User: My target is a bacterial DUF4286 domain-containing protein, and my binder is a nanobody.

Target: MILFNTTFNLDTAVEAAWLQWARDVYFTLALDSGYVHKHHLMKLRYEDENNGSTYSLQLFFEKDTHLEKFLVEYEFKAMEELSMRFGANAVYFQTMLDVVI

Starting nanobody: QVQLQESGGGLVQAGGSLRLSCTTSGFSDAIRWGSWFRQAPGEEREFVGAIKLGSGSTDYADSVKGRFTISRDNAKNTFYLQMNSLKTEDTAVYYCAAILYNSWLVRNEKYYAYWGQGTQVTVSS

Backbone model:
Amino acid sequence: MILFNTTFNLDTAVEAAWLQWARDVYFTLALDSGYVHKHHLMKLRYEDENNGSTYSLQLFFEKDTHLEKFLVEYEFKAMEELSMRFGANAVYFQTMLDVVI
Amino acid sequence: QVQLQESGGGLVQAGGSLRLSCTTSGFSDAIRWGSWFRQAPGEEREFVGAIKLGSGSTDYADSVKGRFTISRDNAKNTFYLQMNSLKTEDTAVYYCAAILYNSWLVRNEKYYAYWGQGTQVTVSS
């Protein structure tokens, strides 16, 4: 089981619009792909308001091949739309983790 | 599957210049980072530099800052390493590599799943 984690840092002014994008675009596309086992969206609990809002957008994959197909077929298109809508107001980085337990 | 191919290696005198190319194929639009690594004989492979293909943002190893420049031509599915003021210490096999996601850890070779075969650069004194 692989966790594909995207950590977003948002300007607070775009947080509501970004949450709509995450629900209506990113998770919809991820679930429709058929490659995603489960998903979560989590918000950083104790954050200095001067740092904006931070979210962990989590996609779980059963197989490496499912994650690779998701990356080459779906994910880059969604992130292109993110960039067009939010620009520098929604910056992110991504990590891959193995589920140990 | 994403594929990478280096070209432009060769022999050059110290103080000279050389440009390497990395041509990508098979889902090139999914590549987020294009990167260069190098390996001298008997040495570990080391990071040279990276370019974020979408924005053009770059990151360089300290040993090459100010001498090497990474650029891209997304229409040609190609990114480049321009090497200026070459030193004998720059002699190595140069590899291009790719990451398909917006990784934070672009300097660590372990995060790269896609690699070229390498091209030899030799800097003579």

What is the site like?

Expert: It has a helical part, with target Glu68, Leu71, Val72 and Phe76, and a strand part, with Phe4 and Tyr92 through Met96. The nanobody's CDR1 lies against the helical part, while CDR3 spans both. Numbering is sequential along each chain, not by an antibody scheme. All structures and binding outcomes here are predictions, with no measurements behind them.

User: Hypothetically, would Asn102Pro make this nanobody worse at binding the target or better?

Expert: Worse, by prediction. In CDR3, Asn102 hydrogen-bonds to the backbone of target Tyr92 and pairs backbone to backbone with Gln94. The proline variant cannot be placed reliably. Proline lacks both the side-chain amide and the backbone NH, so it probably cannot sustain that pairing.

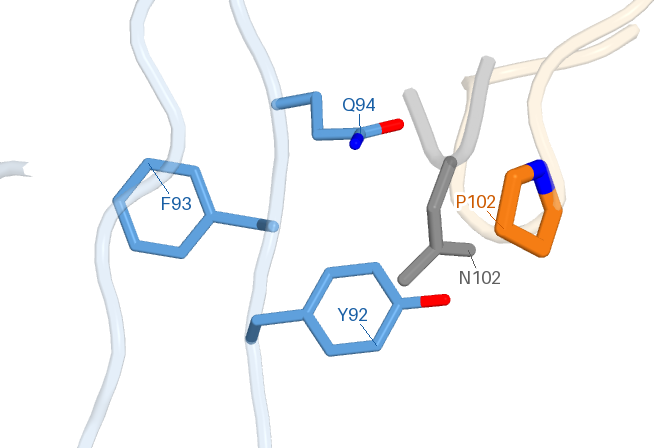
Asn102Pro is shown with the old side chain gray, the new one orange, and target Tyr92, Phe93 and Gln94 blue. Throughout, dashed lines are the polar contacts of just the one model drawn; the text counts only contacts that most of the models share.

User: Can I order Tyr111Glu without worrying about losing binding?

Expert: Yes, binding is predicted to improve, making this the best design so far. Neither residue at this CDR3 position touches the target consistently. Elsewhere, binder Trp104 gains contact with target Thr95, and binder Asn102 loses its packing against Gln94. The loop may settle differently, but the contacts give no direct explanation.

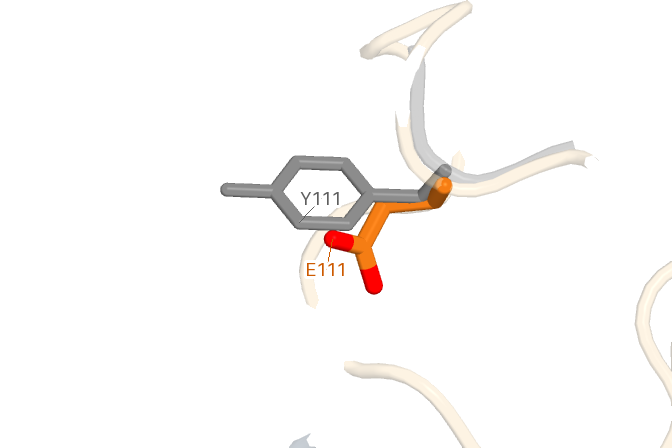
Tyr111Glu is shown, with no target residue near enough to draw.

User: Would adding Trp104Pro to that design improve our hit?

Expert: Yes, it is a predicted improvement and carries forward with Tyr111Glu. Proline meets the same target residues as tryptophan, Phe93 and Thr95. Its compact ring may cover this strand surface adequately while stiffening CDR3.

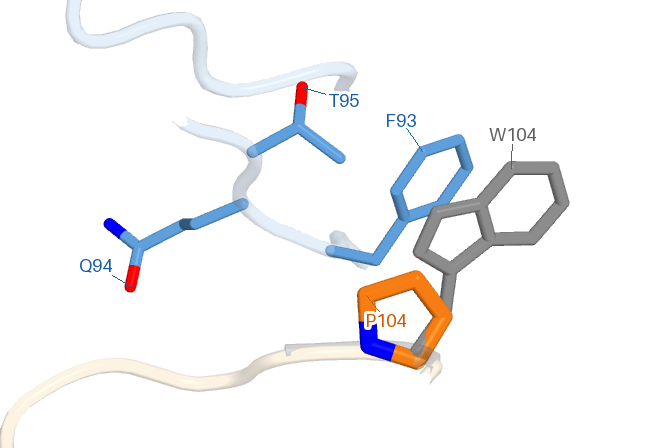
Trp104Pro appears beside target Phe93, Gln94 and Thr95.

User: Is the Pro104Phe candidate a stronger binder?

Expert: No, it is modelled as weaker, so proline stays. Phenylalanine still reaches target Phe93 and Thr95. With both aromatics trailing proline, loop shape seems to matter more here than hydrophobic bulk.

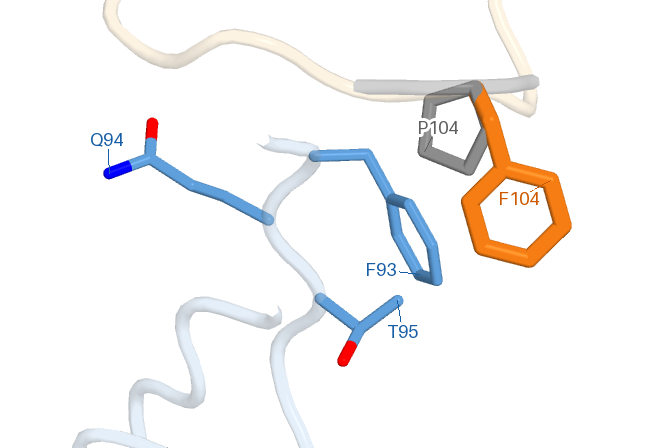
Pro104Phe appears beside target Phe93, Gln94 and Thr95.

User: Does Arg32Ser give better affinity than the best design so far?

Expert: No, far poorer predicted affinity. Arg32, in CDR1, starts out with a salt bridge to target Glu75 and contact with Phe76; in the best design so far it hydrogen-bonds to Tyr92. With serine, no dependable binding arrangement emerges, perhaps because it is too short to reach these partners.

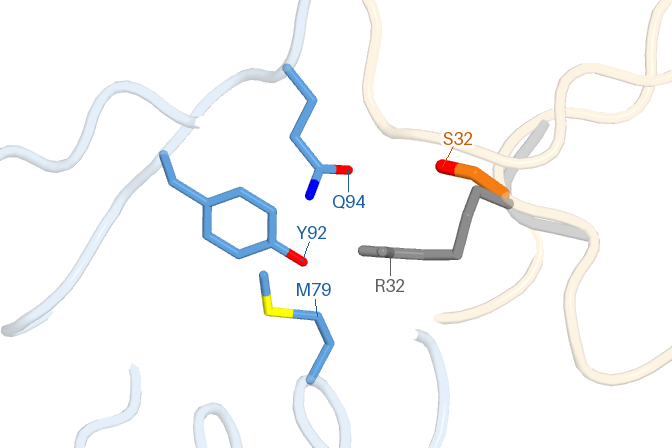
The Arg32Ser variant is overlaid on the earlier design's pose, with target Met79, Tyr92 and Gln94.

User: Would Tyr101Val leave the nanobody worse at holding the target, or better?

Expert: Far worse, the predictions say. Tyr101 in CDR3 rests against target Phe4, Gln94 and Met96. Valine keeps those neighbours and adds Leu71, so the contacts alone don't explain the drop. A small branched side chain may fill this largely hydrophobic patch less well than a broad ring.

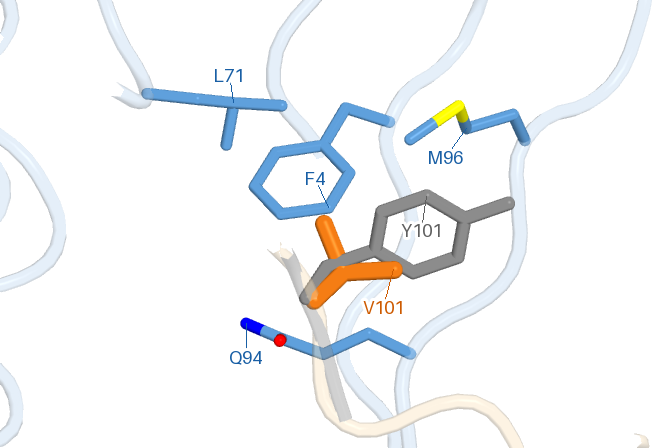
Tyr101Val is shown among target Phe4, Leu71, Gln94 and Met96.

User: Can I order Asp29Lys and expect to keep binding?

Expert: No, predicted binding drops sharply. Asp29 in CDR1 lies against target Phe76, and the lysine variant has no trustworthy placement. The mutation lengthens the side chain and reverses its charge, but aspartate shows no salt bridge to lose, so the cause is unclear.

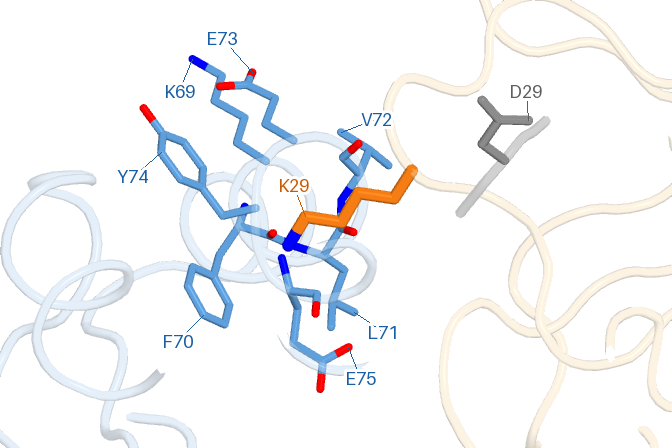
The Asp29Lys variant is overlaid on the earlier design's pose, with target Lys69 through Glu75.

User: Would switching to the Ser103Asp candidate improve our hit?

Expert: No, it is a large computed setback. Ser103 only grazes target Gln94, yet with aspartate the complex becomes uncertain. The position lies between binder Asn102 and Pro104, both against the target strand, where a larger, charged group may be hard to accommodate.

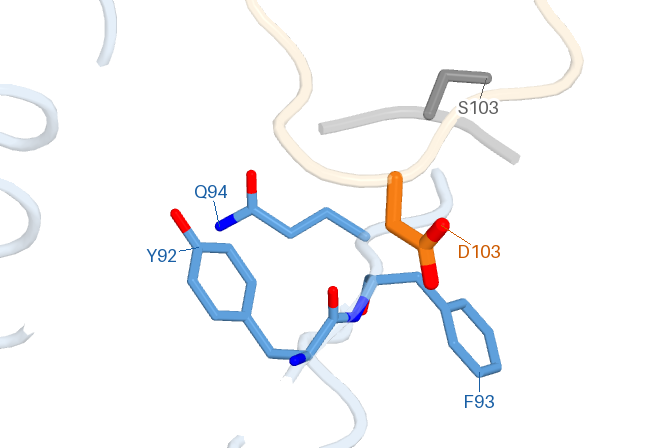
The Ser103Asp variant is overlaid on the earlier design's pose, with target Tyr92, Phe93 and Gln94.

User: Is the Leu100Phe candidate a stronger binder?

Expert: No, it is predicted to be much weaker. Leu100 in CDR3 makes a hydrophobic contact with Leu71 on the target helix. Phenylalanine is also hydrophobic, but yields no convincing complex. Its wider, rigid ring may not fit the space.

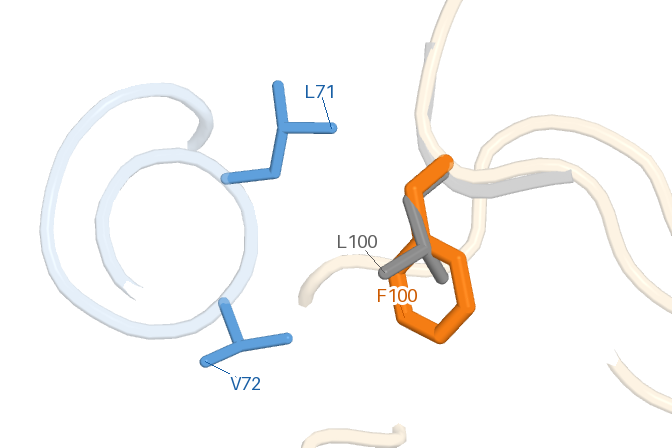
Leu100Phe appears beside target Leu71 and Val72.

User: Does Tyr101Pro give better affinity than the best design so far?

Expert: No, computed affinity is far poorer. Where tyrosine covers target Phe4, Gln94 and Met96, proline leaves the nanobody's placement unresolved. Like valine, it removes the aromatic ring, a plausible shared cause, and it may also distort the backbone next to binder Asn102.

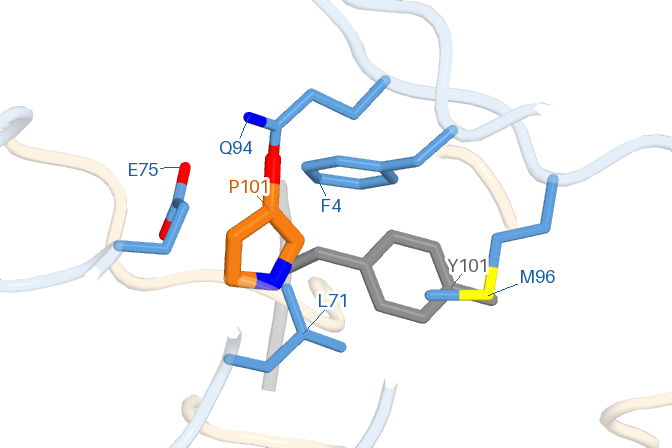
Tyr101Pro is shown among target Phe4, Leu71, Glu75, Gln94 and Met96.

User: Hypothetically, would Trp33Ile + Lys52Asn turn this nanobody into a worse binder or a better one?

Expert: A worse one, as modelled. Position 33 in CDR1 and position 52 in CDR2 make no lasting target contact before or after. Binder Tyr101 picks up target Leu71, while binder Pro104 loses Thr95. The effect looks indirect and cannot be assigned to either mutation alone.

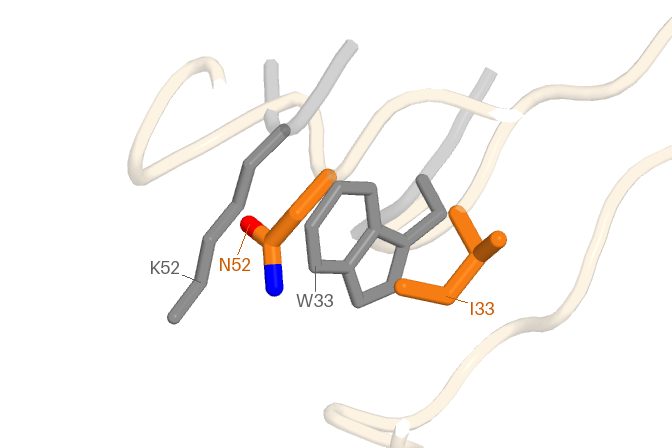
Trp33Ile + Lys52Asn is shown, with no target residue near enough to draw.

User: Can I order Tyr114Glu without risking binding?

Expert: No, binding is expected to drop. Tyr114 in CDR3 hydrogen-bonds to target Glu68. Glutamate replaces that bond with a negative charge close to another, which probably repels. Binder Tyr101 gains contact with target Leu71, apparently without making up the loss.

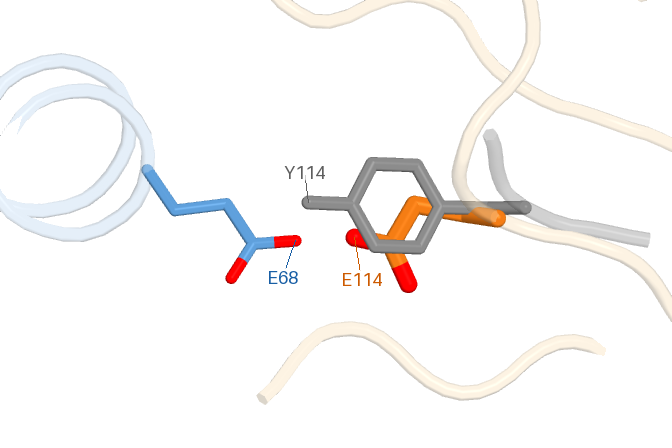
Tyr114Glu appears beside target Glu68.

User: Would swapping the best design so far for the Leu100Trp candidate improve our hit?

Expert: No, it is a major predicted setback. Leucine sits against target Leu71, whereas tryptophan gives no reliable fit. Together with the phenylalanine result, this suggests there is little room for an aromatic ring here.

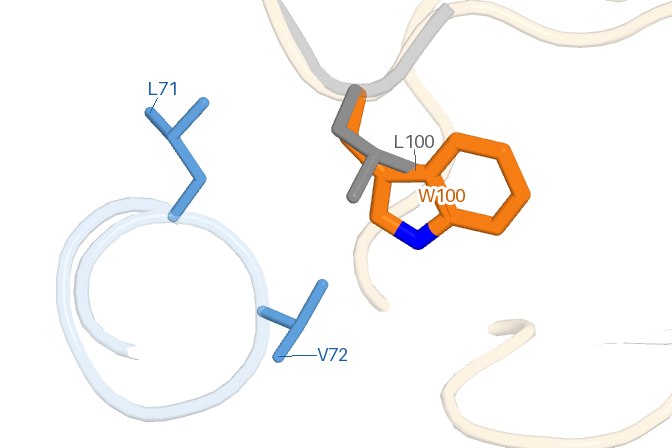
Leu100Trp appears beside target Leu71 and Val72.

User: Is the Trp33Ile + Leu105Asn candidate a stronger binder?

Expert: Yes, it is predicted to be stronger and becomes the best design so far. Neither position 33 in CDR1 nor 105 in CDR3 holds a steady target contact, before or after, so the contacts don't explain the gain. Trp33Ile also occurs in the less favorable pair with Lys52Asn, but no candidate isolates it or Leu105Asn, so the credit goes to the pair.

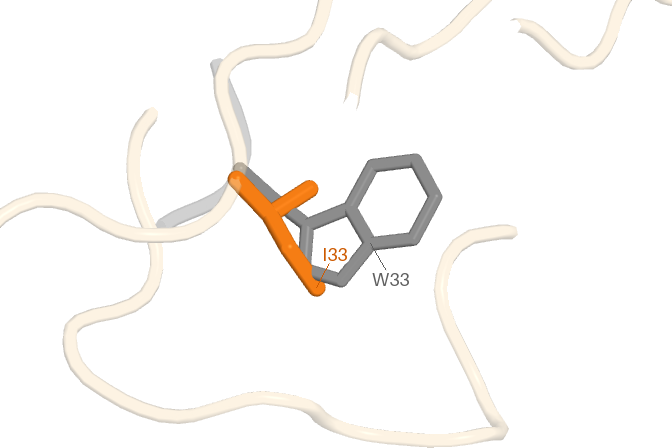
Trp33Ile is shown, with no target residue near enough to draw.

User: On this new background, does Pro104Phe give better affinity?

Expert: No, modelled affinity is again poorer. Phenylalanine keeps target Phe93 and adds a backbone-to-backbone hydrogen bond with Gln94, but loses Thr95. Since it also trails proline when it keeps Thr95, proline's backbone restraint remains the more consistent inference.

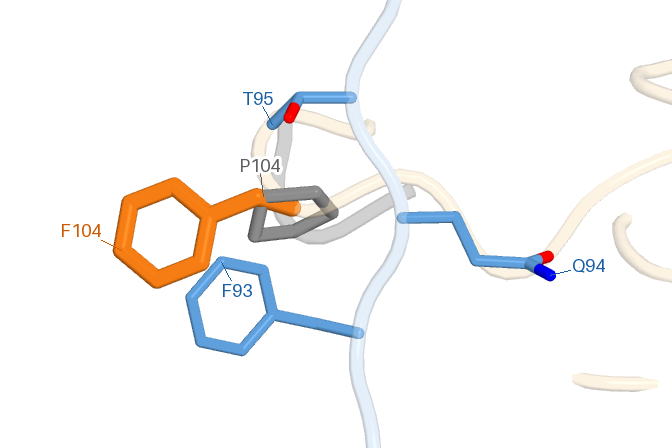
Pro104Phe is shown with target Phe93, Gln94 and Thr95.

User: With Arg32Asn, would the nanobody be worse at binding the target or better?

Expert: Far worse, by prediction. In the best design so far, Arg32 leans on target Phe76. Asparagine makes no persistent contact, and the nanobody shifts on the target. As with serine, the loss of reach, positive charge or both may be responsible.

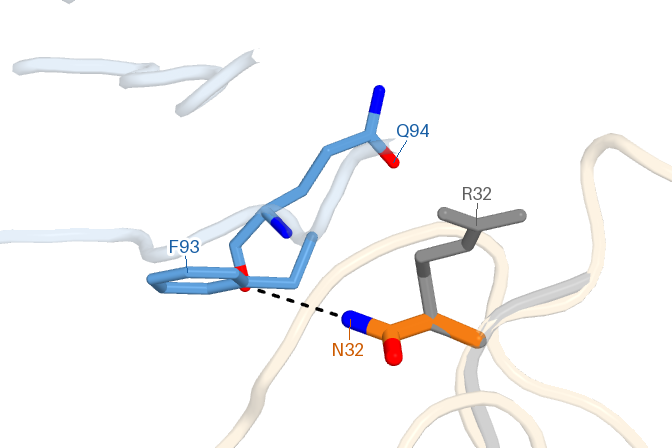
Arg32Asn is shown with the old binder overlaid on the new pose, near target Phe93 and Gln94.

User: Which design is best overall?

Expert: The one carrying Trp33Ile + Trp104Pro + Leu105Asn + Tyr111Glu. It is predicted to bind far better than the start, and its interface is modelled with confidence.

Final nanobody: QVQLQESGGGLVQAGGSLRLSCTTSGFSDAIRIGSWFRQAPGEEREFVGAIKLGSGSTDYADSVKGRFTISRDNAKNTFYLQMNSLKTEDTAVYYCAAILYNSPNVRNEKEYAYWGQGTQVTVSS

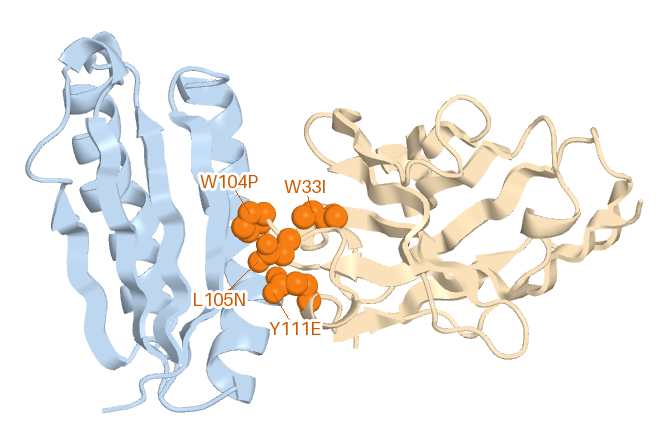
The whole final complex shows the target pale blue, the binder pale orange, and side chains that differ from the start as orange spheres.

User: What does this target want from a binder?

Expert: On the target's strands, the predictions favor an aromatic binder Tyr101 against Phe4, Gln94 and Met96, binder Asn102 hydrogen-bonding to Tyr92 and Gln94, a small neutral binder Ser103, and a compact binder Pro104 over Phe93 and Thr95.

On the helical side, they favor an aliphatic Leu100 against target Leu71, Tyr114 hydrogen-bonding to target Glu68, and Asp29 and a long Arg32 against target Phe76. Binder Phe27 and Ala30 add hydrophobic contact with target Val72, though neither is varied. Positions without direct contact matter too, with binder Glu111 and the pair Ile33 and Asn105 preferred.

In the binder, the predictions argue against aromatics at 100 or 104, valine or proline at 101, proline at 102, short polar residues at 32, lysine at 29, and negative charge at 103 or 114.